# Designing a nanobody against an aryl carrier-like protein

Our target is an aryl carrier-like protein from Klugiella xanthotipulae: MIFTPDSPPPTAAEARELIVHLAERYVPGVRELPGSTDLADHGLGSIELMSLTSQLRAHGCDLTFIDLIDAPSIEAWVALLTRGAVT

We begin with this nanobody: QVQLVESGGGLVQAGGSLRLSCAASGFESDILNRAWYRQAPGKEREWVAAILTFIDMTKYADSVKGRFTISRDNAKNTVYLQMNSLKPEDTAVYYCYVNDYGQYWGQGTQVTVSA

This is the structural model for those sequences.
Amino acid sequence: MIFTPDSPPPTAAEARELIVHLAERYVPGVRELPGSTDLADHGLGSIELMSLTSQLRAHGCDLTFIDLIDAPSIEAWVALLTRGAVT
Amino acid sequence: QVQLVESGGGLVQAGGSLRLSCAASGFESDILNRAWYRQAPGKEREWVAAILTFIDMTKYADSVKGRFTISRDNAKNTVYLQMNSLKPEDTAVYYCYVNDYGQYWGQGTQVTVSA
Repeated sequence: MIFTPDSPPPTAAEARELIVHLAERYVPGVRELPGSTDLADHGLGSIELMSLTSQLRAHGCDLTFIDLIDAPSIEAWVALLTRGAVT
Repeated sequence: QVQLVESGGGLVQAGGSLRLSCAASGFESDILNRAWYRQAPGKEREWVAAILTFIDMTKYADSVKGRFTISRDNAKNTVYLQMNSLKPEDTAVYYCYVNDYGQYWGQGTQVTVSA
């Protein structure tokens, strides 16, 4: 996913690739897990989520720590990142 | 101090090729999101291409797809834009861009494509 000024919005596939790339340093093998997997059960705690939030924001994603912890799954985070892209 | 330096611009005939470079320095973290923009005289700046440098995910504007290729050399903290089959419509100042906890722009390199 590439959040740059005036670029096209990300697709779900692009958002997923970014999220998985960032998350796999904390959850090895996350790419192979079902998208609905609760990542808190796989070692993704508050410190990891704060770091992940910061990294997503550095890529231009407009989201917060609360957004991520509310439903900590790849599927939910893809939905967050793409909710402004379908219009 | 953060700097982005473009190079490789110049004058070329239509159908020709150029390779632009953008070297980055002074960033404290790995630069993950890099892009090229261009601005023709009297026009708004437009996005051209982007790369996520660790996974080589690339994206291109429709107007350049198939002709331009963005690539990276992470050891040099540099991205490239290979521009092939150039058209007069590609004439612009080309800017590199970094998003690394903020937006950073280079000063630009001129590309001129003559008919």

The site we will look at joins the target's N-terminal loop, F3 to P10, with two helical stretches. One presents E14, E17, L18, H21 and L22; the other presents S54, R57, A58 and H59, followed by loop residue G60.

Every structure and binding outcome here comes from prediction, not measurement. Each design is compared with the best so far, which we call the template. Edits are always on the nanobody, and numbering runs sequentially along each chain, without an antibody scheme.

## 1. I51W+N99Y

With I51W in CDR2 and N99Y in CDR3, predicted affinity is lower. Neither this design nor the starting one settles into a reliable pose, so contacts cannot tell us why. The start remains our template.

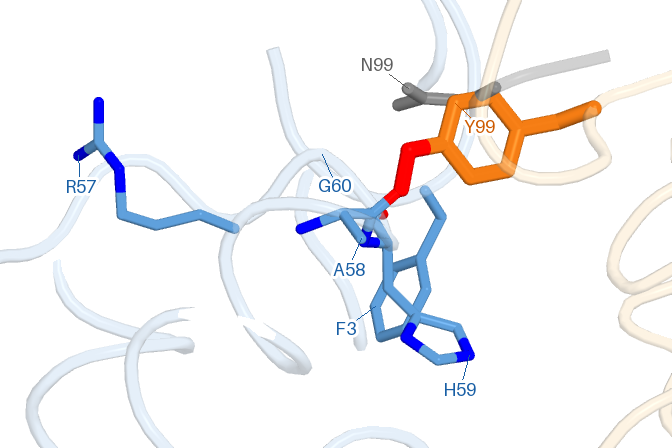
N99Y near target F3 and R57 to G60, with the old side chain gray, the new one orange and target residues blue, as in all close-ups. Throughout, dashed lines are the polar contacts of just the one model drawn; the description keeps to bonds found in a majority of the models.

## 2. L32T+N99R

Next, L32T in CDR1 with N99R is predicted to boost binding, and becomes the template. We now have a credible pose. R99 grazes target R57, A58 and G60, while T32 makes no lasting contact. We cannot divide the credit between them.

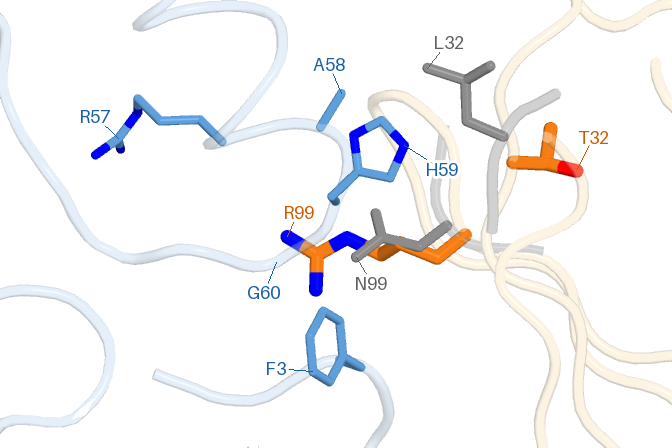
N99R and L32T beside target F3 and R57 to G60.

## 3. A35Y+M57S

A35Y in CDR1 with M57S in CDR2 is predicted to bind much more weakly. In the template, A35 sits against target T4 and M57 against E14; now the pose is uncertain. Tyrosine may crowd T4, or serine may be too short to reach E14. We keep neither.

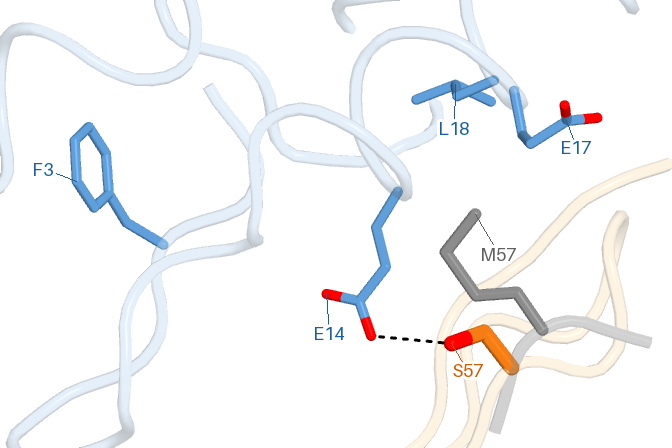
M57S near target F3, E14, E17 and L18.

## 4. N33E

N33E, in CDR1, comes out behind in the prediction and is dropped. N33 hydrogen-bonds to the backbone of target F3 and H59, whereas the glutamate version has no dependable pose. An amide can both donate and accept hydrogen bonds; a charged carboxylate only accepts, which may be the problem.

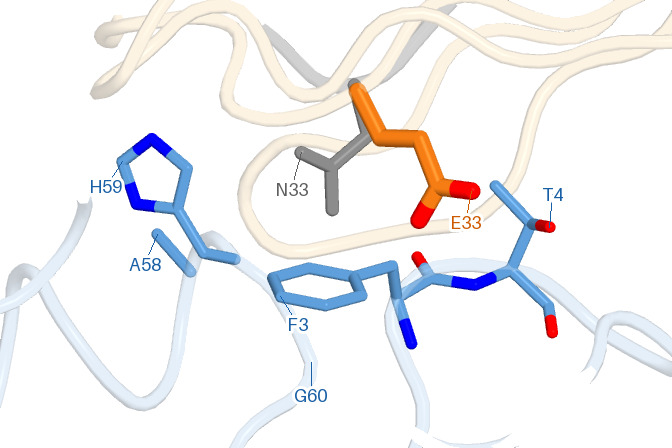
N33E laid onto the earlier design's pose, near target F3, T4 and A58 to G60.

## 5. F54L

With F54L in CDR2, the modelled interaction gets stronger. Phenylalanine lay against target L18, H21 and H59; leucine meets H21 and L22. Nanobody I55 picks up L18, and T32 replaces I31 against H59. The smaller hydrophobic side chain seems to let its neighbors settle in. This is our new template.

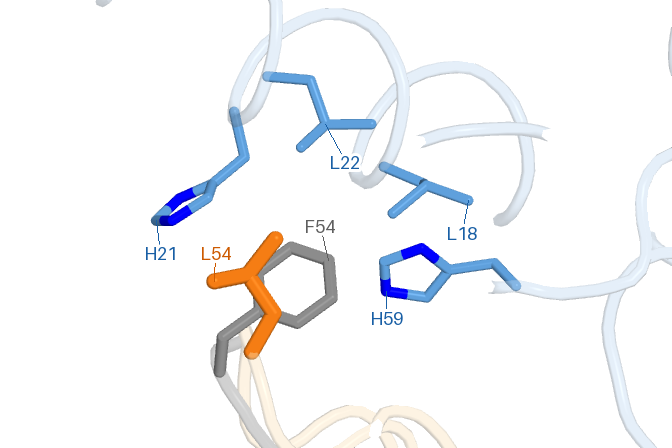
F54L among target L18, H21, L22 and H59.

## 6. L52V

L52V, also in CDR2, is predicted to bind more tightly, and we carry it forward. Leucine touched target F3 and H59; valine keeps only F3. Nanobody W47 also loses a hydrogen bond to T4, and K59 its contact with P8. These losses do not explain the gain, though a compact side chain may fit better.

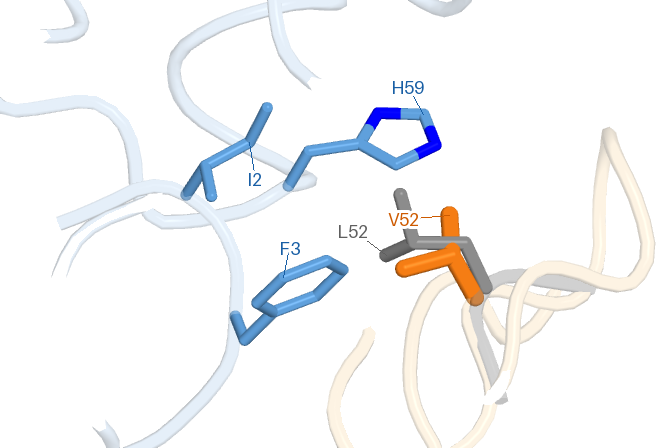
L52V beside target I2, F3 and H59.

## 7. Y97S+Y101R

For the CDR3 pair Y97S+Y101R, predicted affinity is far lower. Y97 rested on target T4 and P5, while Y101 hydrogen-bonded to S54 and covered A58. With both rings gone, no reliable pose remains. Either edit could be responsible, and the template stands.

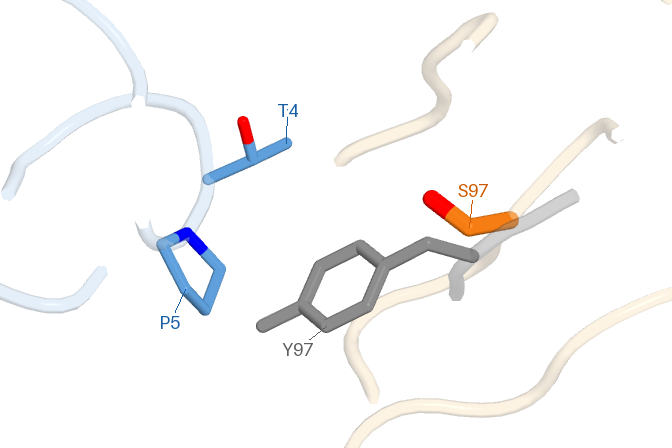
Y97S beside target T4 and P5.

## 8. N33E

On the current template, N33E is predicted to diminish binding, so N33 stays. This time we have a pose to inspect. Glutamate still touches target F3, but trades the backbone hydrogen bonds to F3 and H59 for one to T4, which it also packs against. Nanobody K59 gains a bond to the P8 backbone, and R99 loses one to the A58 backbone. Asparagine's bridge between loop and helix seems the better arrangement.

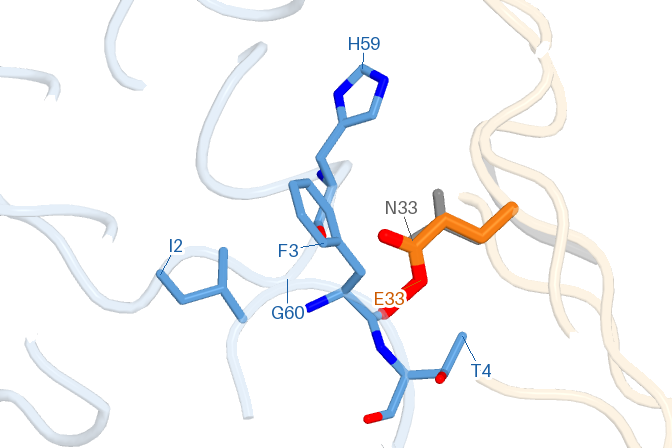
N33E near target I2, F3, T4, H59 and G60.

## 9. S29D+A50L

S29D in CDR1 with A50L in CDR2 comes out ahead in the prediction, giving a new template. Position 29 has no steady contact before or after. A50 skimmed target T4; leucine lightly reaches F3 and S7 too. Nanobody N33 now packs against H59, and K59 regains P8. Leucine may fill spare room, but its effect is not isolated.

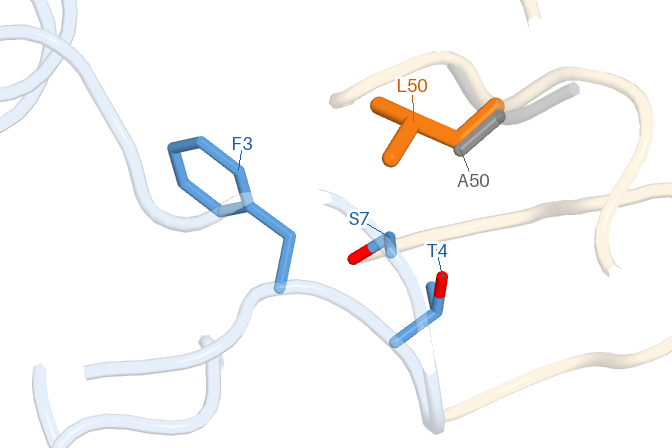
A50L near target F3, T4 and S7.

## 10. V52Y

With V52Y, the modelled interaction gets much weaker. Valine sat on target F3; tyrosine contacts I2 instead. Although nanobody W47 gains D6, T32 loses its packing on A58, N33 on F3 and K59 on E14. The ring is probably too bulky and disturbs the surrounding fit. We retain valine.

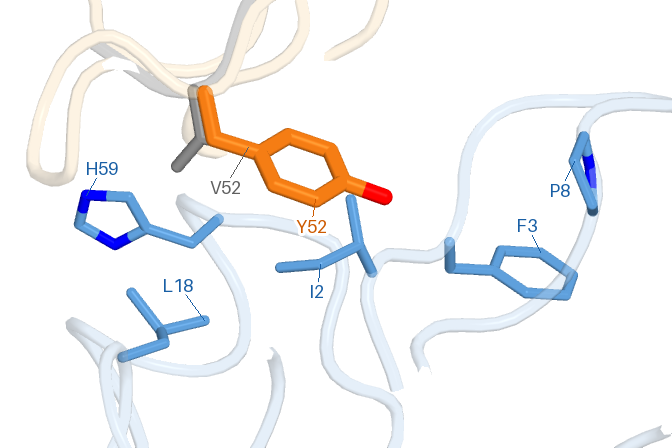
V52Y among target I2, F3, P8, L18 and H59.

## 11. Y97I

Y97I is predicted to bind more weakly and is set aside. Tyrosine spanned target T4 and P5; isoleucine reaches only P5. Nanobody L50 gains packing on F3 and Q103 on P5, but T32 lets go of A58 and H59. The broad ring may help position the whole nanobody.

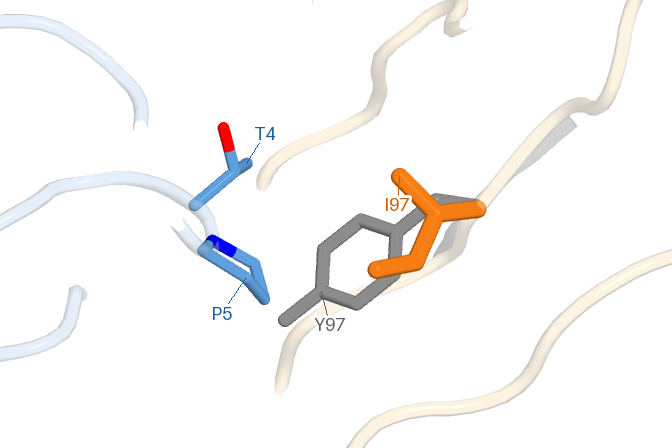
Y97I beside target T4 and P5.

## 12. Y97N+Y101F

Predicted affinity is lower with Y97N+Y101F, leaving the template unchanged. N97 only brushes target T4. F101 packs against S54 and A58 but lacks the hydroxyl to hydrogen-bond with S54. Despite new contacts elsewhere with F3 and P5, nanobody T32 again loses A58 and H59, which suggests that position 97 plays a part.

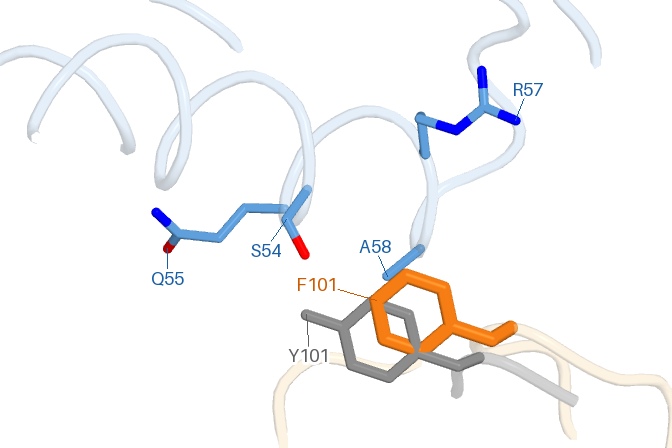
Y101F near target S54, Q55, R57 and A58.

## 13. M57L+D100S

M57L with D100S, in CDR3, is predicted to boost binding, and both enter the template. Leucine packs on target F3 and E14 as methionine did, and serine grazes A58 as aspartate did. Nanobody K59 loses P8. A less flexible side chain or one less negative charge might help, but the contacts offer no explanation.

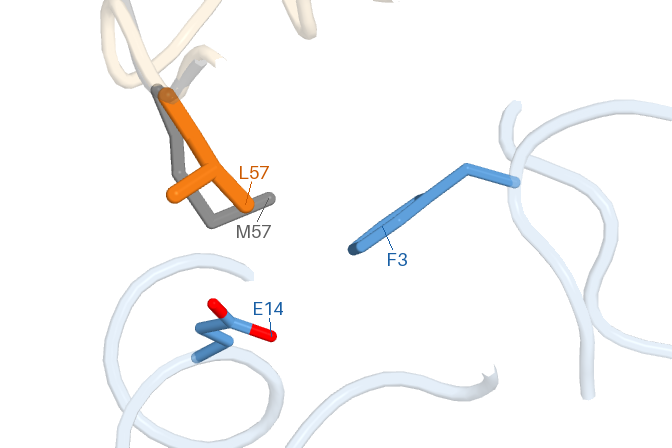
M57L beside target F3 and E14.

## 14. T32R+N33E

T32R+N33E comes out behind in the prediction and is discarded. R32 still packs on target A58 and H59, but without threonine's hydrogen bond to the A58 backbone. E33 loses the backbone bonds to F3 and H59, while it and nanobody L50 gain packing on T4. Since N33E alone was already unfavorable, we cannot judge arginine separately.

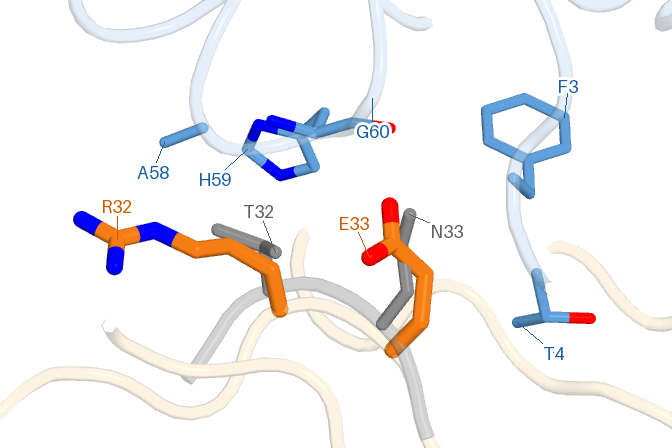
N33E and T32R near target F3, T4 and A58 to G60.

## 15. T32R+I55N

Pair T32R with I55N in CDR2, and predicted affinity is much lower. R32 again lacks the bond to target A58. Isoleucine covered E17, L18 and H21, whereas asparagine keeps only H21, and nanobody N33 stops packing on H59. A polar amide is plausibly a poor partner for L18, though both edits may contribute. Neither is kept.

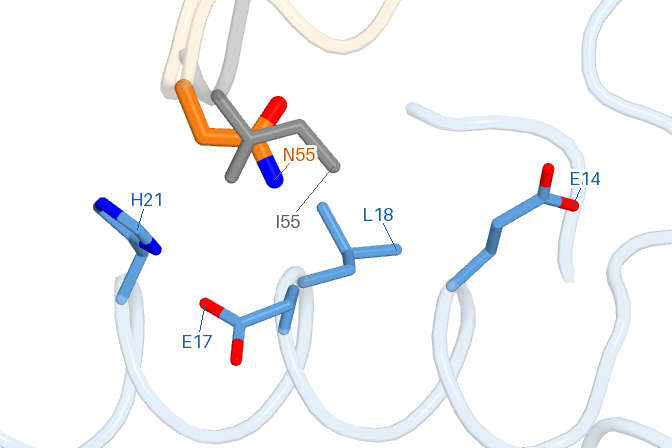
I55N along target E14, E17, L18 and H21.

## 16. L50N

The modelled interaction gets weaker with L50N, so leucine stays. Its light contacts with target F3, T4 and S7 disappear. Nanobody N33 also loses its hydrogen bond and packing with H59, and A35 loses T4. Leucine's nonpolar bulk may support these neighbors.

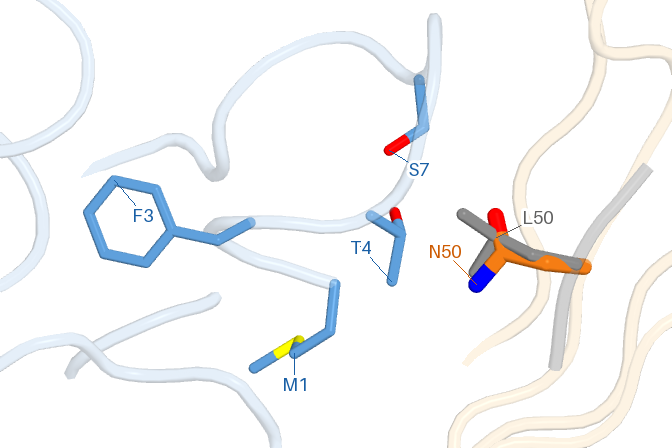
L50N near target M1, F3, T4 and S7.

## 17. L57F+Y97H

L57F+Y97H is predicted to diminish binding sharply, and the template holds. F57 keeps target E14 but loses F3. H97 touches T4 and P5 just as tyrosine did; nanobody Q103 gains P5, and N33 loses packing on H59. Phenylalanine may fit poorly, or histidine may be too small and polar; this pair cannot tell us which.

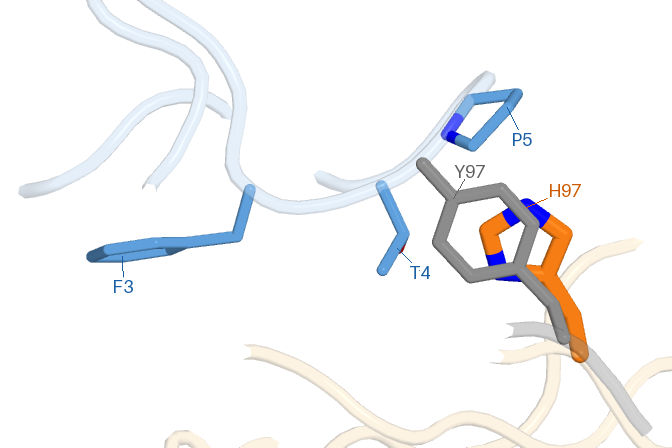
Y97H near target F3, T4 and P5.

## 18. L50T+V52G

L50T+V52G is predicted to bind far more weakly and is not adopted. T50 packs on and hydrogen-bonds to target T4, but nanobody Y37 loses its own bond there. Glycine gives up valine's contact with F3, and both N33 and R99 stop packing on H59. Shrinking these two side chains may leave a gap that a hydrogen bond cannot make up for.

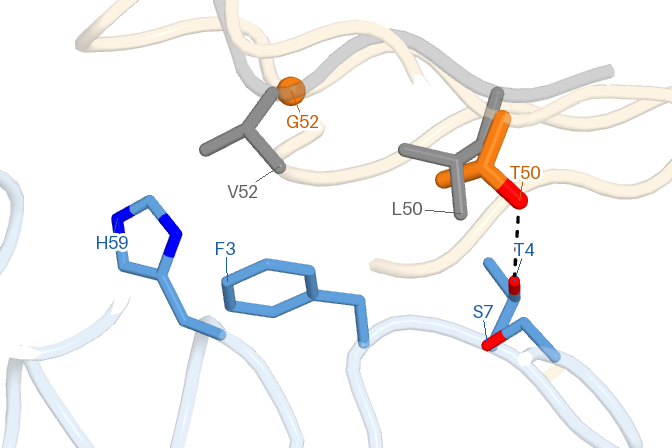
L50T and V52G near target F3, T4, S7 and H59.

## What the predictions favor

The best overall is design 13, carrying S29D+L32T+A50L+L52V+F54L+M57L+N99R+D100S. Its interface is modelled with confidence, and its predicted affinity is far higher than at the start.

Here is its sequence: QVQLVESGGGLVQAGGSLRLSCAASGFEDDITNRAWYRQAPGKEREWVALIVTLIDLTKYADSVKGRFTISRDNAKNTVYLQMNSLKPEDTAVYYCYVRSYGQYWGQGTQVTVSA

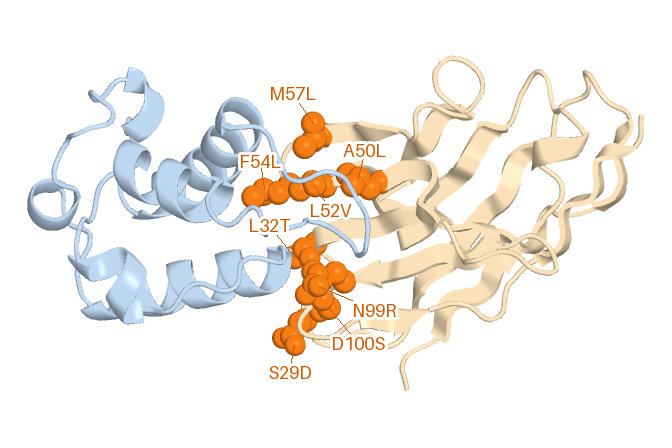
The final complex, with the target pale blue, the nanobody pale orange and side chains that differ from the start as orange spheres.

So what does this target want? Around its F3 and its helix from E14 to L22, the predictions favor aliphatic CDR2 side chains. V52 and L57 meet F3, L54 meets H21 and L22, and I55 covers E17, L18 and H21. L50 appears to support them, while nanobody K59 forms a salt bridge with E14.

Along the target's N-terminal loop, the favored design uses aromatics. Y97 and framework Y37 lie against P5, Y37 also hydrogen-bonds to T4 and the P5 backbone, and framework W47 covers D6 to P8. Small A35 sits against T4.

At the other helix, the predictions favor short, neutral hydrogen-bonding residues: T32 for the backbone of target A58, and N33 linking the backbones of F3 and H59. R99 lies across A58 to G60, and Y101 hydrogen-bonds to S54.

The clearest things to avoid, according to single edits, are glutamate at nanobody position 33, asparagine at 50, tyrosine at 52, phenylalanine at 54 and isoleucine at 97. Paired edits also caution against enlarging 35, making 55 polar, emptying 52 or replacing either CDR3 tyrosine at 97 and 101.